# Minibinder variants against a bacterial glutathione-dependent peroxiredoxin

Target sequence: MQNSVPSVVFKTRVRNEALGGPNPFEWQDVSTDELFAGKNVVVFSLPGAFTPTCSTSHLPRYEELYSEFQAQGVDAVVCVSVNDAFVMYQWGQSQKAENVFLLPDGNGEFTRKMGMLVDKNNLGFGQRSWRYAMHVENGQISKLFSEAGFADNCATDPFEVSDADTMLNYLKAR

Starting binder: RRLFRLRNPAARAFYDRHRARIERYRARARASGGRSTLDLFLLRAIRNQMARQFGLDPEEVARELQ

Every structure and binding outcome described here was predicted by computation, and none was measured.

## R21N+F41Y

In the starting binder, the first reference, R21 on helix 1 grazed target Q70, and F41 on helix 2 packed against target N99, V100 and F101. The predicted effect of R21N+F41Y on binding was unfavorable. No reliable pose emerged. Tyrosine's hydroxyl may have been costly to bury, although the shorter side chain at 21 could also have contributed.

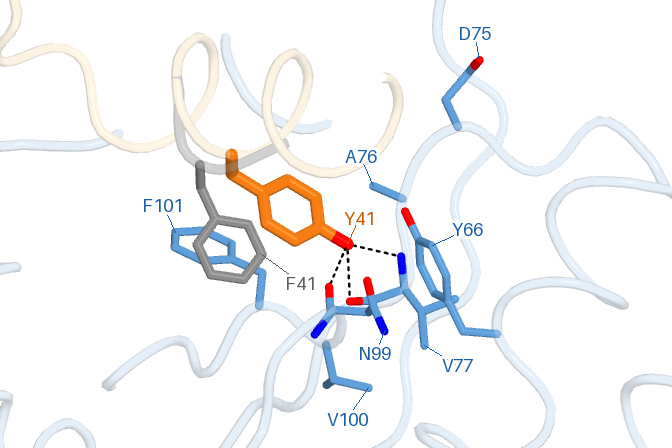
F41Y near target N99, V100 and F101, with the old side chain gray, the new one orange and target residues blue. Throughout, dashed lines are the polar contacts of just the one model drawn; the discussion ignores those that don't recur across predictions.

## R35I+A45R

The binder's loop residue R35 brushed target Q28, and A45 on helix 2 lay at the edge of target E98 and N99. With R35I+A45R, the binder was expected to bind less avidly than the reference. It could not be placed confidently. Arginine might have paired with E98, but may have needed more room than alanine's position offered.

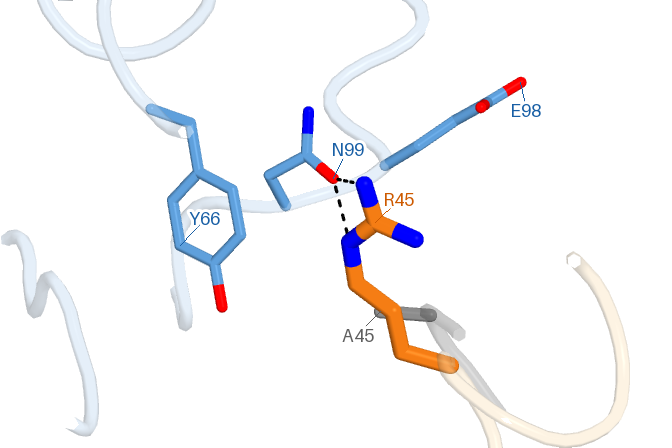
A45R beside target Y66, E98 and N99.

## F41R+L42E

Binder F41 lay against target N99, V100 and F101, and its neighbor L42 against target A76. Under F41R+L42E, predicted affinity went down. The binding mode became uncertain, plausibly because charged groups replaced hydrophobic packing and would have had to shed water to fit.

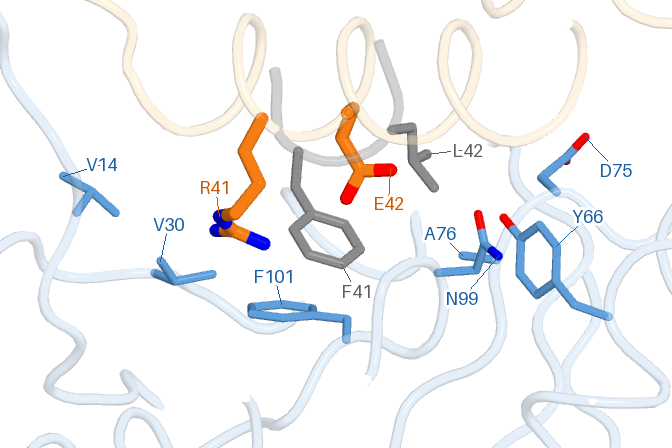
F41R+L42E with target A76, N99 and F101.

## D39E+A45V

On helix 2, D39 made only glancing contact with target K39, as A45 did with target E98 and N99. The D39E+A45V variant performed far better than the reference in the predictions and replaced it.

The pose shifted, and neither new residue held a steady contact. Binder Y25 also lost its hydrogen bond to the backbone of target D75, and binder R28 stopped packing on target K39. These contacts do not explain the gain, and neither edit can be credited alone.

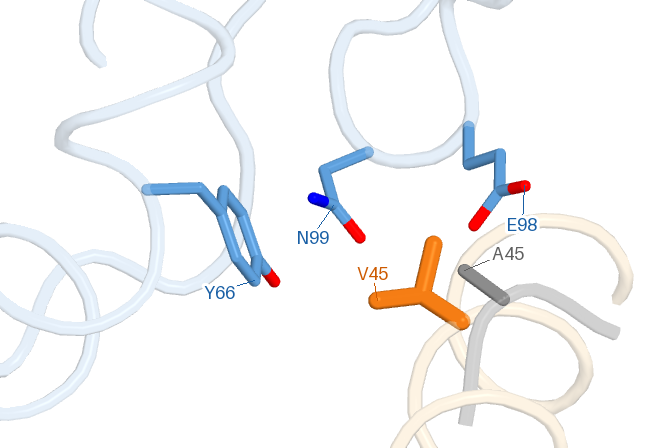
A45V beside target Y66, E98 and N99.

## E39R+L42V

In the new reference, binder E39 and L42 had no consistent target partners. Following E39R+L42V, the modelled complex was far less stable and had no dependable pose. A positive charge may have been unwelcome near target K39, and valine is both shorter than leucine and less suited to a helix.

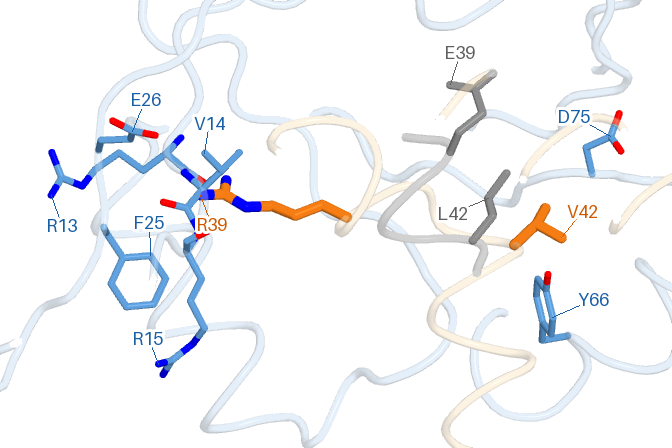
E39R+L42V laid onto the reference pose, with target R13, V14, R15, Y66 and D75.

## L38F+V45L

Binder L38 packed on target F101, while V45 had no lasting contact. The computed verdict on L38F+V45L was strongly unfavorable. The binder found no convincing placement. Both edits kept hydrophobic character but added bulk, so crowding was a possible cause.

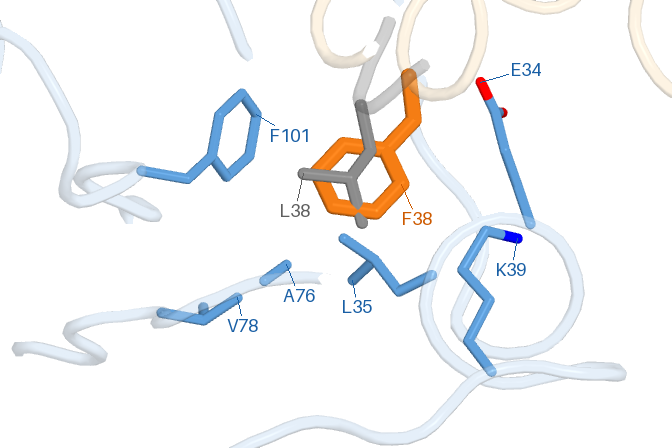
L38F among target L35, K39, A76 and F101.

## R28E+Q49V

Neither R28 on helix 1 nor Q49 on helix 2 engaged the target steadily. The binder with R28E+Q49V was predicted to bind much less avidly than the reference. In a shifted pose, E28 only skimmed target K39 and V49 only skimmed target N99. The charge reversal thus yielded no salt bridge, but such faint contacts did not account for the size of the loss.

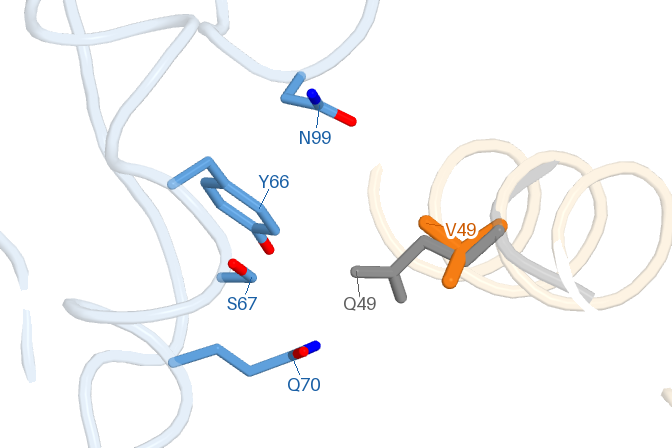
Q49V near target Y66, S67, Q70 and N99.

## R24K+E39A

Binder R24, on helix 1, and E39 both lacked regular contacts in the reference. Under R24K+E39A, computed affinity fell sharply. K24 formed a salt bridge with target E34, A39 stayed unengaged, and binder R21 came close to the like-charged target K39. That repulsion, with one less acidic group on the binder, may have outweighed the new bridge.

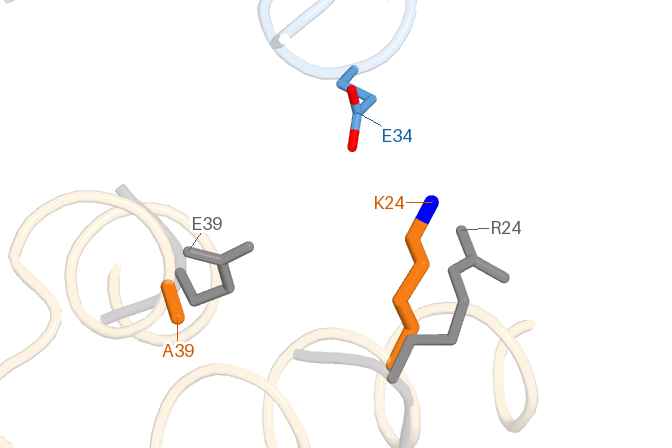
R24K+E39A with target E34, the old binder laid onto the new pose.

## L42A+R52K

L42 and R52, both on helix 2, had no persistent contacts in the reference, although they had met target A76 and E98 in the starting design. The L42A+R52K variant was predicted to perform far worse than the reference. Its pose was unresolved. Alanine offers less hydrophobic surface and lysine fewer hydrogen-bond donors, either of which might have mattered.

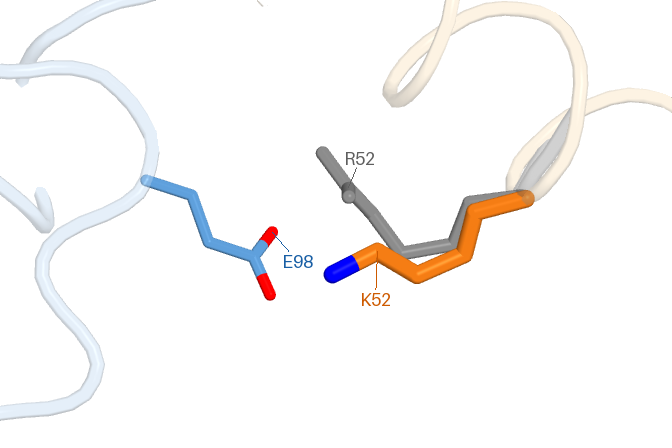
R52K laid onto the reference pose, with target E98.

## R24H+L38Q

Binder R24 had no fixed partner, and L38 rested on target F101. Following R24H+L38Q, the complex was predicted to be much less stable. No trustworthy pose was found. Glutamine's polar amide was probably a poor substitute for leucine against the aromatic ring, though histidine also removed most of the charge at 24.

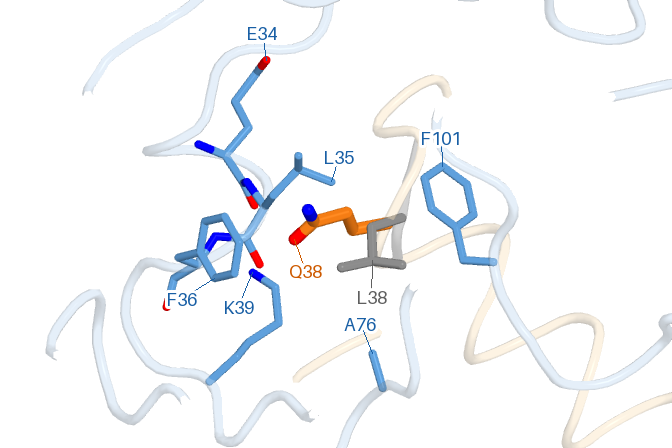
L38Q laid onto the reference pose, with target L35, A76 and F101.

## L38V+Q49R

These edits changed binder L38, the contact with target F101, and Q49, which made no steady contact. The predicted effect of L38V+Q49R was highly unfavorable. Yet V38 packed on target E34, L35 and F101 and made a backbone hydrogen bond to E34, while R49 hydrogen-bonded to target Q70. The added contacts left the loss unexplained, although the failure of larger, smaller and polar replacements alike suggested that leucine suited position 38.

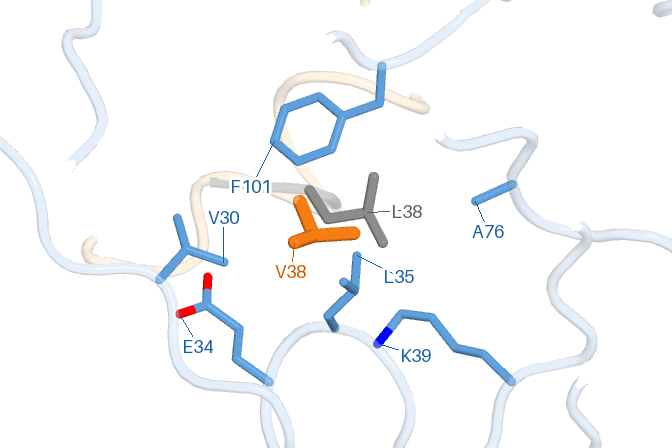
L38V among target E34, L35 and F101.

## L42E+Q49V

Binder L42 and Q49 were both without stable partners in the reference. With L42E+Q49V, the binder was expected to bind less avidly. The pose moved, with E42 forming a salt bridge to target K39 and V49 grazing target D75. Binder L38 left target F101 to pack on E34, and both L38, through its backbone, and binder E39 hydrogen-bonded to target Q28. The new polar contacts may not have repaid the lost packing on F101.

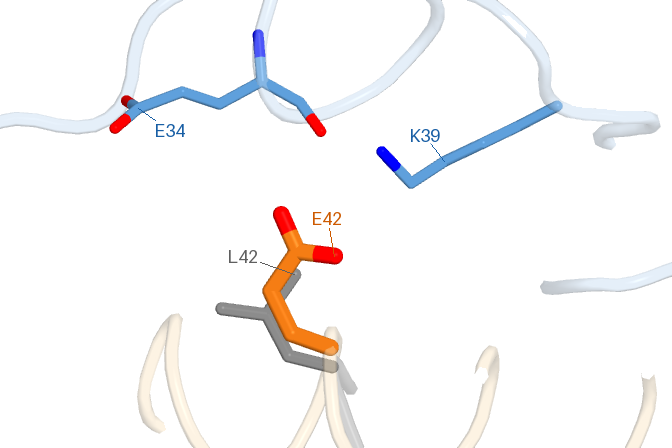
L42E with target E34 and K39, the old binder laid onto the new pose.

## T37V+L40P

Near the start of helix 2, T37 made only light contact with target F101, and L40 had no steady contact. Under T37V+L40P, predicted affinity went up, and this variant became the reference.

In a shifted pose, V37 packed on target V14, Q28, V30 and F101, while P40 remained unengaged. Binder R28 gained a hydrogen bond to the backbone of target A37, and the backbone of binder R35 gained one to target Q28. Swapping threonine's hydroxyl for a methyl probably suited this largely nonpolar strand surface. Proline may also have stiffened the start of the helix, and the two effects were not separated.

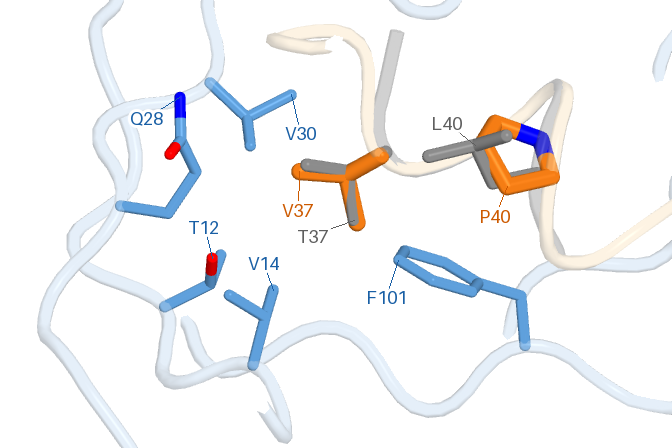
T37V+L40P with target V14, Q28, V30 and F101.

## E39P+Q49E

In this reference, binder E39 formed a salt bridge with target K39, and Q49 hydrogen-bonded to target Q70. The E39P+Q49E variant performed far worse in the predictions, with no well-defined pose. Proline removed the bridging charge and, directly beside P40, may have distorted the helix. Glutamate at 49 also lacked glutamine's hydrogen-bond donor.

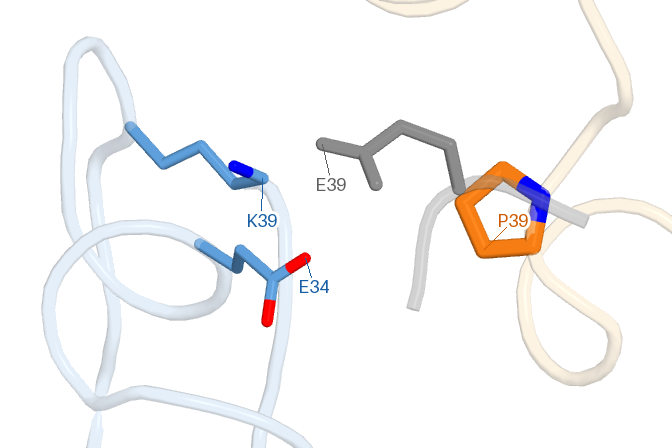
E39P laid onto the reference pose, with target E34 and K39.

## R21G+F41V

Binder R21 hydrogen-bonded to the backbone of target Q70 and V74, and F41 packed on target N99, V100 and F101. Following R21G+F41V, the modelled complex was far less stable and could not be positioned reliably. Glycine removed the hydrogen-bonding side chain, and valine probably could not cover the surface that the ring had. Together with the tyrosine and arginine variants, this suggested a preference for a large, nonpolar residue at 41.

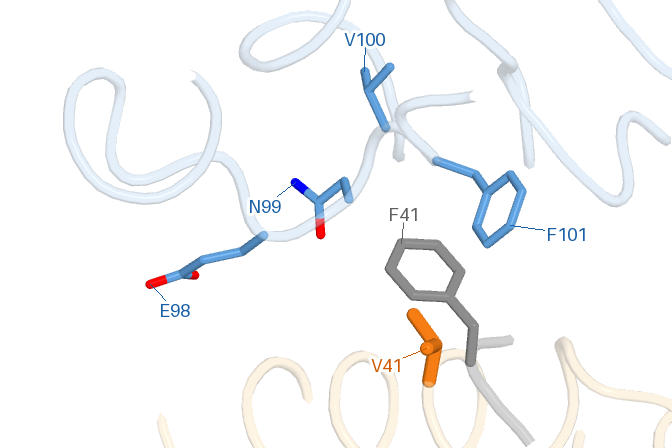
F41V laid onto the reference pose, with target N99, V100 and F101.

## V37W+R52Q

Binder V37 nestled against target V14, Q28, V30 and F101, and R52 formed a salt bridge with target E98. The computed effect of V37W+R52Q on binding was strongly unfavorable. No credible pose resulted. Tryptophan was probably too large for a spot that had accommodated threonine and valine, and glutamine gave up the charge that paired with E98.

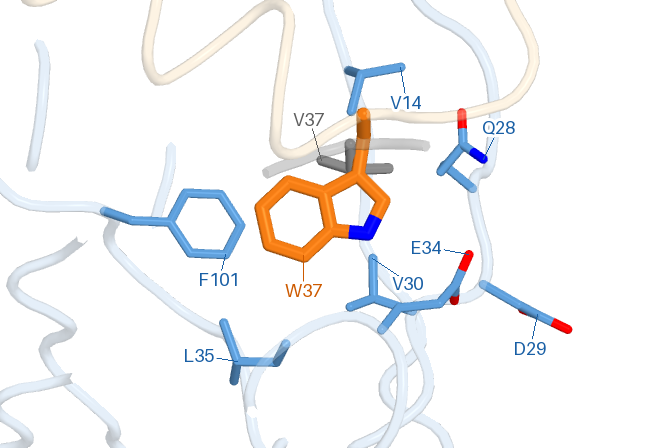
V37W among target V14, Q28, V30 and F101.

## The best design

The best design carried T37V+D39E+L40P+A45V. It was predicted to bind far better than the starting binder, with a confidently modelled interface.

Final sequence: RRLFRLRNPAARAFYDRHRARIERYRARARASGGRSVLEPFLLRVIRNQMARQFGLDPEEVARELQ

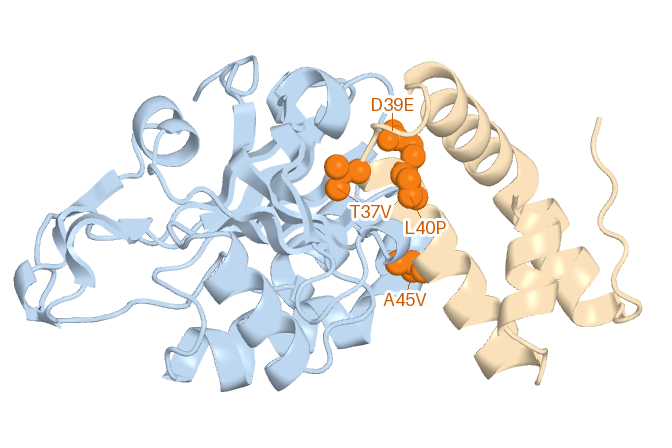
The whole final complex, with the target pale blue, the binder pale orange and the side chains that differ from the start as orange spheres.

## What the target wants from a binder

The predictions favored a hydrophobic face on helix 2, centered on target F101. This meant a compact valine at binder position 37 against target V14, Q28, V30 and F101, leucine at 38 against L35, K39, A76 and F101, and phenylalanine at 41 against N99, V100 and F101. Binder L42 extended the packing to target D75 and A76, and V45 to target Y66 and N99. Proline was accepted at 40, without a steady contact.

Around this core, the favored design paired binder E39 with target K39, R52 with target E98, and Q49 with target Q70. From helix 1, R24 and Y25 engaged target D75, H18 packed on target Q70, and R21 and R28 hydrogen-bonded to target backbone.

The predictions argued against extra bulk at 37, 38 and 45, against polar or smaller residues at 38, 41 and 42, and against losing the acid at 39. New salt bridges or hydrogen bonds did not by themselves secure better predicted binding. Because every variant changed two residues, these preferences for individual positions remain inferences.